User: Which surface of the universal stress protein from Nitrospirota does this nanobody cover?

Target: MRRDYRRVMVVINGSMDVLKHGAKMAKEDNCRVTALKVLPEYEGDLSLVGVSNIEEALNSGREKVEQEIRDFAKHENVSIRTRIEYGDITEKIIEAVEDEETDLVIMGVKKQSIIDKILGDRTLDKVFSLVPCPLMVVRV

Starting nanobody: QVQLVESGGGLVQAGGSLRLSCAASGSFRIIYDMGWYRQAPGKQRELVAAIDPFDDTTYADSVKGRFTLSRDNAKNTVYLQMNSLKPEDTAVYYCNVNLFGDYWGQGTQVTVSS

Predicted complex (target, then binder):
């Protein structure tokens, strides 16, 4: 890696394999790594009722992601911060980058499938055009 | 959208050297996989060399030790230094970027005469 990145954000969309790249940087470059997962926001904001299993599903999904990240970090013997957001993935990536003063964003794309990219080509284009730091696109 | 401009091909005698360049249009702030493939007449396109976002390189066995791939992220350009060229290296060489799908250059002819 040719730059001294200090605050790296790894965007998780689907597979946890993208975290391997953040872990590598945490070990080799001694940088702070934050794993960002953006979950759908349901207007179940009101979902209290009749939709109590929606609220349970949201909490279960968040807890599952948090646990997966913790397990991965423990397995790799690295420190990874967890940030979970709800809403539009592009907007939340931009917001998180600004909040954390991120100086590198890592996003994954699958080797054989465009559909399994982080929400497709438009998401990558938007993130690149709107965040002030480099964007690393890795194959997972 | 990415456009690839290849250069550096040509005719060279066996044992000679060439340096291929591939400049990717678009953002210099995106770091992605880049590489070179080649295709000889009647053969399938094969990987020659690739460099990942962490600057880790992979080479085909047939070129290992003779070819060196490097990247200049500031110029969004990869270079393939080809040394000790052999007639079997004769092919059209294609630059590849995998970002929003596979992007390919137009190809540059490398011809190695005996």
């Amino acid at each position: 890696m040719r730059r001294d990145y200090r605050r790296v954000m790894v965007v998780i969309n689907g597979s946890m394999d993208v975290l391997k790249h953040g872990a590598k940087m945490a070990k080799e470059d001694n940088c702070r790594v934050t794993a960002l997962k953006v979950l759908p926001e349901y207007e179940g904001d009101l979902s209290l009722v009749g939709v109590s299993n929606i609220e349970e599903a949201l909490n279960s999904g968040r807890e599952k992601v948090e646990q997966e990240i913790r397990d991965f970090a423990k397995h790799e013997n690295v420190s990874i911060r967890t940030r979970i957001e709800y809403g539009d993935i592009t907007e939340k990536i931009i917001e998180a980058v600004e909040d954390e003063e991120t100086d590198l964003v890592i996003m994954g794309v699958k080797k054989q499938s465009i559909i399994d990219k982080i929400l497709g080509d438009r998401t990558l284009d938007k993130v690149f055009s709107l965040v002030p730091c480099p964007l690393m696109v890795v194959r997972v | 959208q990415v456009q690839l401009v290849e250069s550096g091909g040509g005719l060279v005698q066996a044992g000679g050297s060439l340096r291929l360049s591939c400049a990717a249009s678009g953002s210099f702030r995106i770091i992605y996989d880049m590489g070179w493939y080649r295709q000889a007449p009647g053969k399938q396109r094969e990987l020659v060399a690739a460099i990942d976002p962490f600057d880790d390189t992979t080479y085909a066995d047939s070129v290992k030790g003779r070819f060196t791939l490097s990247r200049d992220n500031a110029k969004n350009t990869v270079y393939l230094q080809m040394n000790s060229l052999k007639p079997e290296d004769t092919a059209v060489y294609y630059c590849n970027v995998n970002l929003f799908g596979d992007y390919w250059g137009q190809g540059t002819q490398v011809t190695v005469s005996s």

Model: It covers the target's C-terminal strand, L135 to R139, and nearby helix residues including H21, K24, M25, L124 and F128. Numbering is sequential along each chain, with no antibody scheme. All structures and binding outcomes here are computed rather than measured.

User: With the starting nanobody as the incumbent, the design to beat, what does I30->W do?

Model: I30, in CDR1, rests against target F128. The mutant is predicted to bind worse. It has no reliable pose, but tryptophan may be too bulky for this spot.

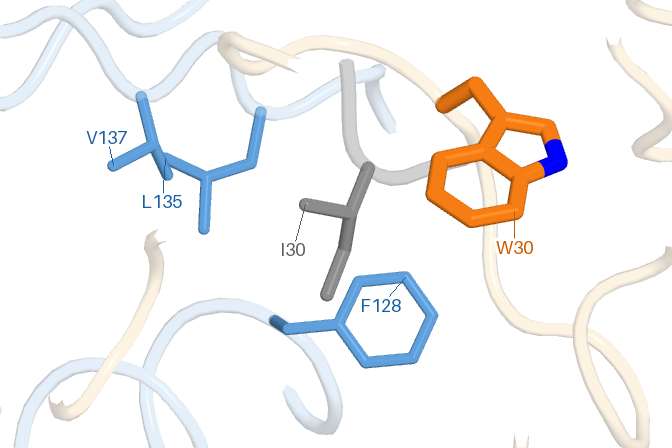
I30->W laid onto the incumbent's pose, with the old side chain gray, the new one orange and target F128, L135 and V137 blue. The close-ups each come from a single predicted structure, whose polar contacts are dashed; the discussion ignores those that don't recur across predictions.

User: What about D55->Y in CDR2?

Model: D55 forms a salt bridge with target R2. Predicted binding is about the same, so the incumbent stays. The tyrosine only grazes target R3, and the pose shifts: binder Y32 gains contacts with target V137 and R139, while some packing on target F128 and V138 is lost. These may cancel out.

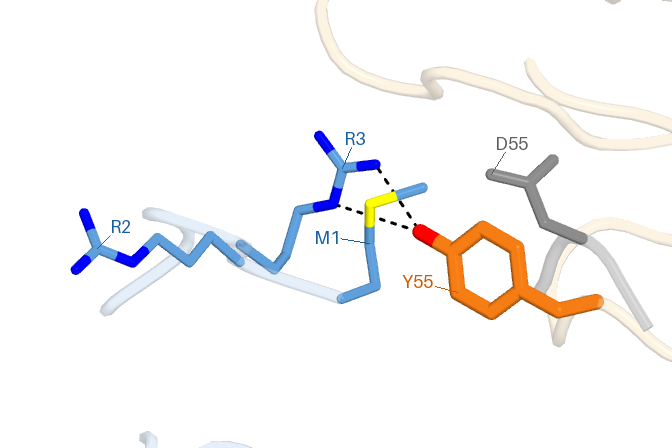
D55->Y beside target M1, R2 and R3.

User: And N98->D in CDR3?

Model: N98 lies against target R139 and hydrogen-bonds to it. The mutant is predicted to bind about as well, and is not kept. An acid might pair with that arginine, but no dependable pose shows whether it does.

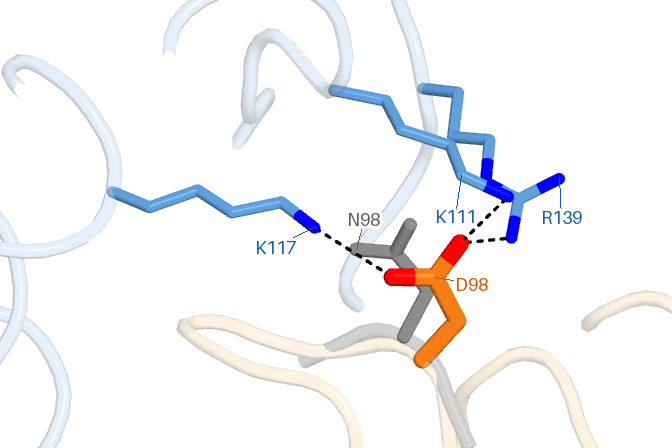
N98->D with target K111, K117 and R139.

User: How does F54->D fare?

Model: F54, in CDR2, nestles among target H21, M25, M136 and V138. The change is predicted to diminish binding. The pose is uncertain, though a small, charged side chain probably cannot replace a ring on this largely nonpolar patch.

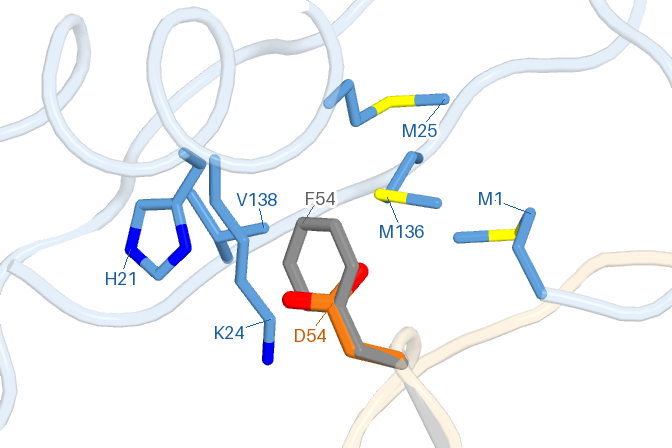
F54->D laid onto the incumbent's pose, among target H21, M25, M136 and V138.

User: What happens with I30->V?

Model: This trims one carbon from the side chain touching target F128. Predicted binding is essentially unchanged, and the incumbent keeps I30. Valine still reaches F128, which suggests that the extra carbon adds little.

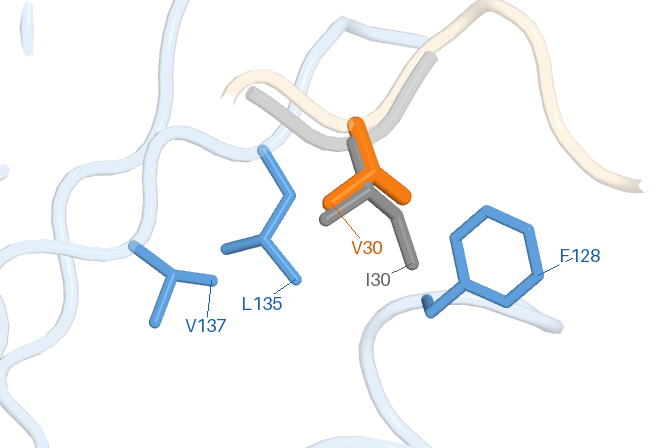
I30->V near target F128, L135 and V137.

User: And R29->S?

Model: R29, in CDR1, lies on target F128 and hydrogen-bonds to the backbone of F128, V131 and C133, while its own backbone pairs with target L135. The mutant is predicted to bind more weakly. No trustworthy pose emerges, but serine is presumably too short to make arginine's side-chain bonds.

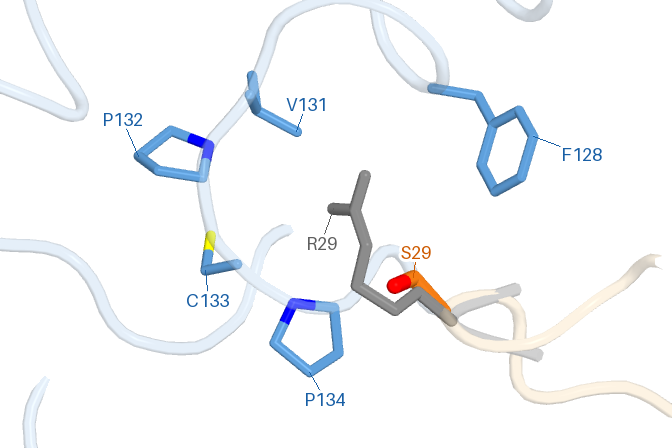
R29->S with target F128 and V131 to P134.

User: What does D33->N do?

Model: D33, in CDR1, sits against target R139 in a salt bridge. With asparagine, the nanobody is predicted to bind worse. Its pose is unresolved, but since the size is similar, the lost charge is the likely cause.

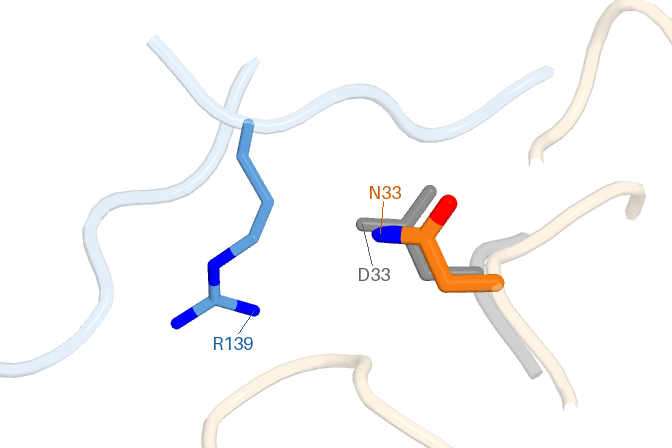
D33->N beside target R139.

User: And D33->F?

Model: Here a ring replaces that same acidic partner of target R139. This too is predicted to diminish binding, with no reliable pose. Both replacements remove the negative charge, supporting the idea that the salt bridge matters.

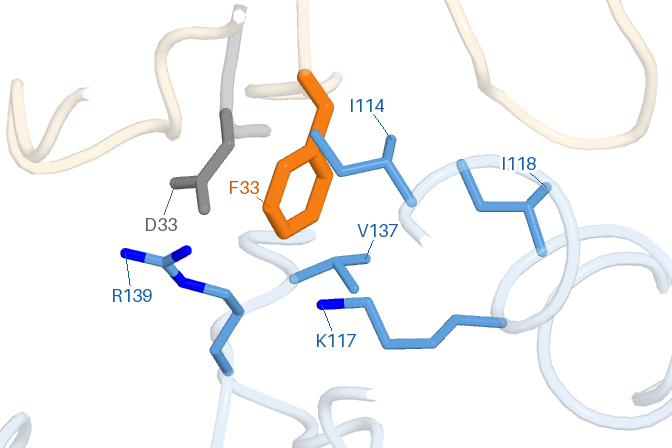
D33->F with target I114, K117, I118, V137 and R139.

User: How about I31->M?

Model: I31, in CDR1, touches target M136 and pairs its backbone with target L135 and V137. The mutant is predicted to bind more weakly. Its contacts are uncertain, but beta-branched isoleucine favors an extended backbone and may support this pairing better than flexible methionine.

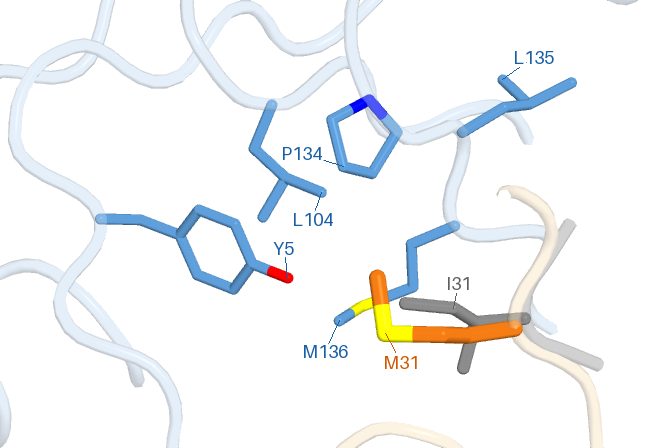
I31->M near target Y5, P134, L135 and M136.

User: What about the pair I30->L/N98->F?

Model: I30 contacts target F128, and N98 hydrogen-bonds to target R139. Together the changes are predicted to boost binding, and this mutant becomes the incumbent. L30 touches target L135 as well as F128, and F98 lies against target V109, K111 and R139, although binder P53 loses contact with target V138. Broader nonpolar packing, including along the lysine and arginine stems, may explain the gain, but neither change can be credited alone.

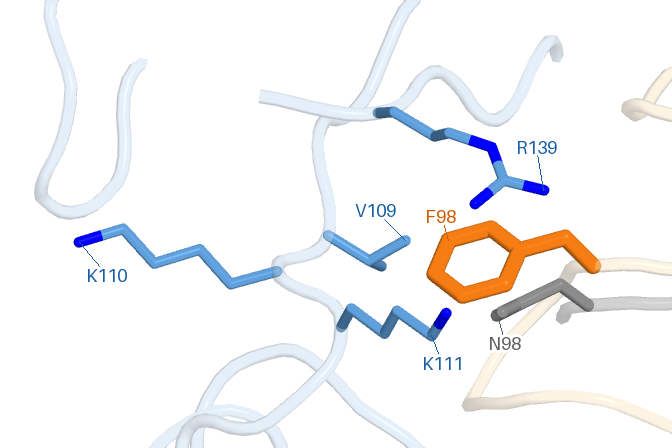
N98->F among target V109, K110, K111 and R139.

User: What does F100->G do on that background?

Model: F100, in CDR3, leans on target G120, D121 and L124. The mutant is predicted to bind more tightly and takes over as incumbent. G100 makes a backbone-to-backbone hydrogen bond with target Q112. Glycine's flexibility may let the loop adopt a shape that the larger residue hinders.

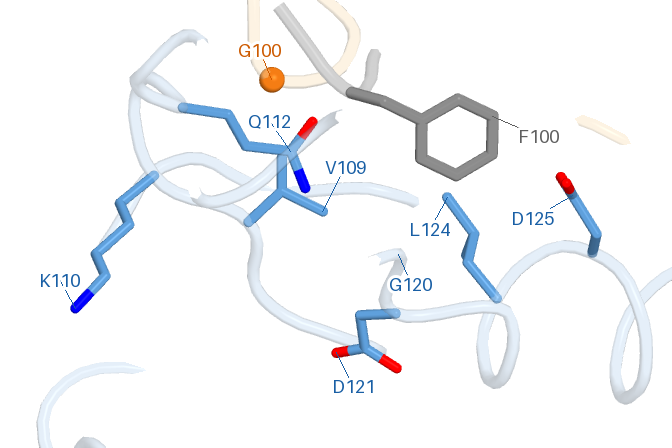
F100->G with target Q112, G120, D121 and L124.

User: And its neighbor, G101->S?

Model: G101 has no consistent contact with the target. With serine the nanobody is predicted to bind better, so the change is carried forward. S101 hydrogen-bonds to target Q112 and binder F98 gains contact with target K110, plausibly outweighing a lost salt bridge between binder D102 and target K111.

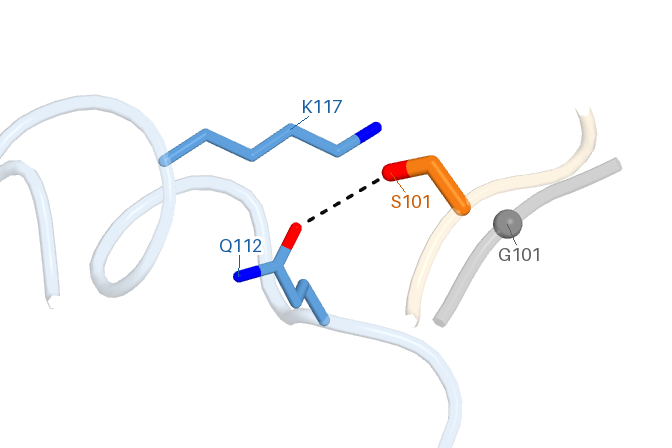
G101->S beside target Q112 and K117.

User: How does L30->A/G100->W compare?

Model: L30 touches target F128 and L135, and G100 bonds to the backbone of target Q112. This mutant is predicted to bind far worse. A30 retains only F128, and W100 trades the backbone bond for packing on target D121 and L124. Binder S27 and F98 lose target F128 and K110, respectively, though the D102 salt bridge returns. Thinner CDR1 packing, a rearranged CDR3 or both could be responsible.

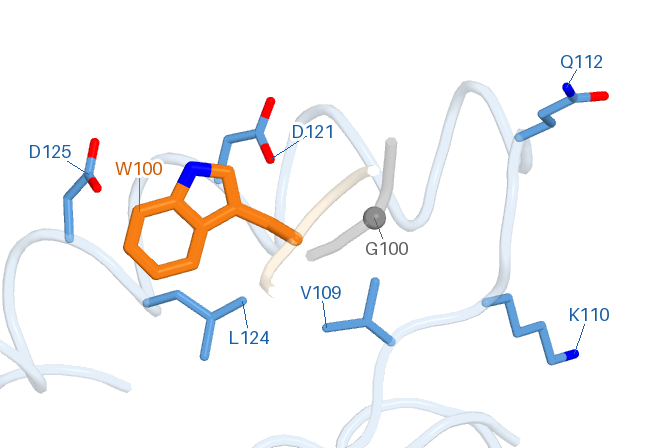
G100->W with target K110, Q112, D121 and L124.

User: What about R29->W?

Model: R29 still lies on target F128 and bonds to the backbone of F128, V131 and C133. Tryptophan is predicted to diminish binding. It keeps the backbone pairing with target L135 and rests on P132, C133 and P134, while binder D102 regains target K111, but arginine's side-chain hydrogen bonds are gone. Taken with the serine mutant, this suggests that those bonds matter more than bulk.

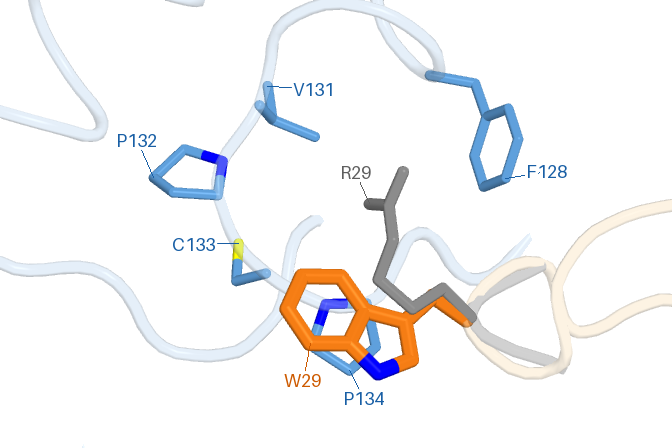
R29->W near target F128 and V131 to P134.

User: And L30->K?

Model: L30 sits against target F128 and L135. The mutant is predicted to bind far more weakly. It cannot be placed reliably, but burying a charge against these nonpolar residues is probably costly.

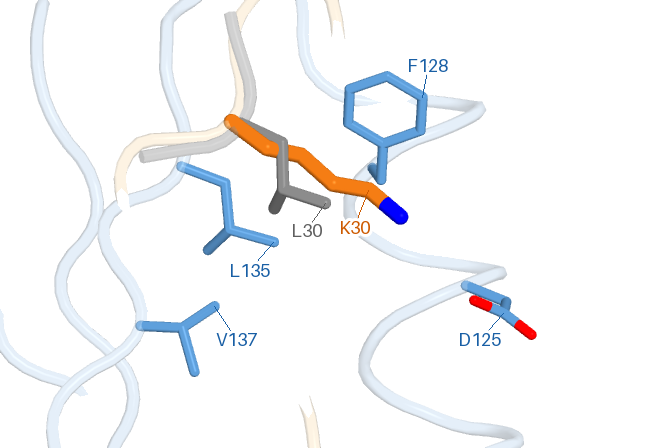
L30->K with target D125, F128, L135 and V137.

User: What happens with F98->E?

Model: F98 spans target V109, K110, K111 and R139. The change is predicted to diminish binding greatly. E98 forms a salt bridge with R139 but gives up the ring's packing, and binder R29 no longer rests on target F128. An added charge pair apparently cannot replace that broad contact.

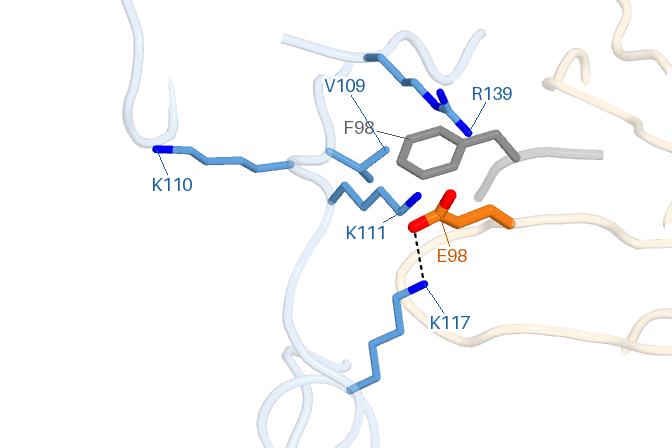
F98->E among target V109, K110, K111 and R139.

User: How about D55->L?

Model: In the incumbent, D55 only brushes target R2. The mutant is predicted to bind worse. L55 touches target M1, and binder R29 gains target P134, so the contacts do not explain the decline.

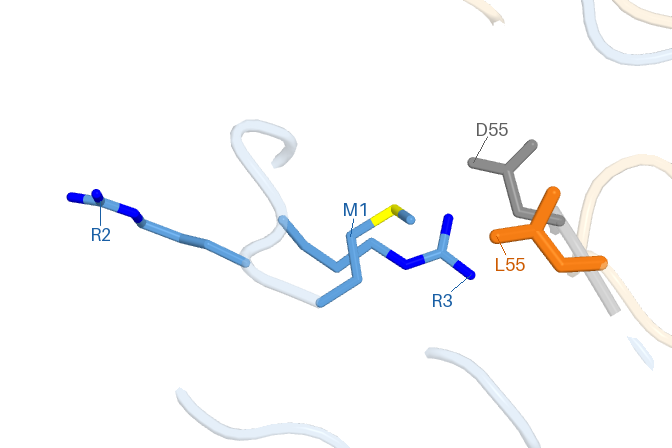
D55->L beside target M1, R2 and R3.

User: And F28->N?

Model: F28, in CDR1, makes no lasting contact with the target. The mutant is predicted to bind more tightly and becomes the incumbent. N28 makes none either, so direct contacts offer no explanation, though an effect on loop shape is possible.

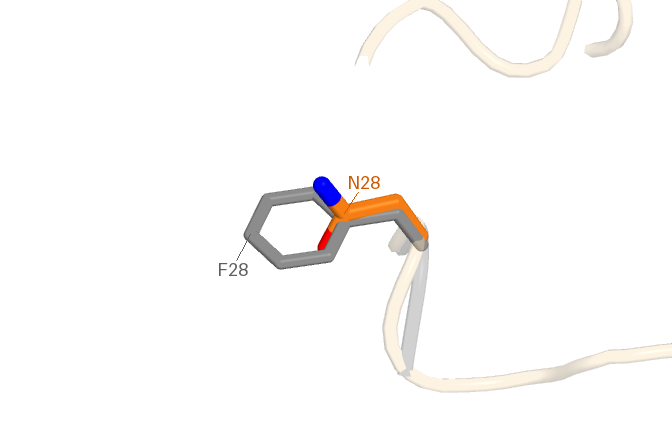
F28->N, with no target residue close enough to be drawn.

User: Which design comes out best overall?

Model: The one carrying F28->N/I30->L/N98->F/F100->G/G101->S, which is predicted to bind far better than the starting nanobody. Its interface is modelled with confidence. In that model, binder S101 hydrogen-bonds to target K117 rather than Q112, and binder D55 to the backbone of target M1.

Final nanobody: QVQLVESGGGLVQAGGSLRLSCAASGSNRLIYDMGWYRQAPGKQRELVAAIDPFDDTTYADSVKGRFTLSRDNAKNTVYLQMNSLKPEDTAVYYCNVFLGSDYWGQGTQVTVSS

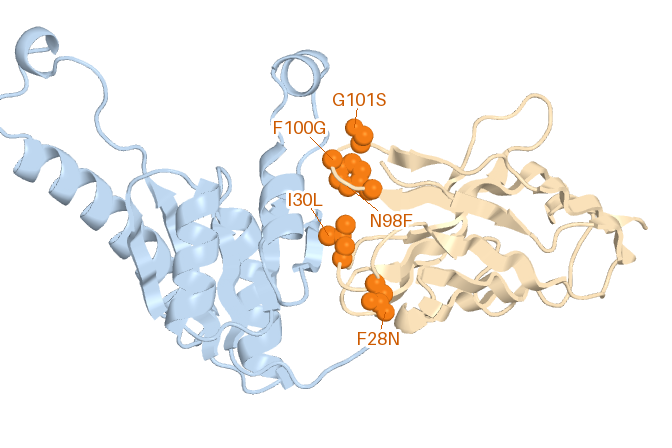
The whole final complex, with the target pale blue, the binder pale orange and the side chains that differ from the start as orange spheres.

User: So what does this target want from a binder?

Model: The predictions favor a CDR1 whose backbone pairs with the target strand at L135 and V137. Around that pairing, they favor arginine at binder position 29 to bond with the target backbone, a medium aliphatic residue at 30 against target F128, isoleucine at 31, and an acid at 33 facing target R139.

In CDR2, they favor phenylalanine at 54, on the patch around target M25 and M136. In CDR3, they favor a ring at 98 across target V109 to K111 and R139, glycine at 100 for the backbone bond to target Q112, and a small hydrogen-bonding residue such as serine at 101.

They argue against placing charge at the packing positions, as with K30, D54 or E98 in the binder, and against tryptophan at 30, methionine at 31, leucine at 55, or giving up R29's hydrogen bonds or D33's charge.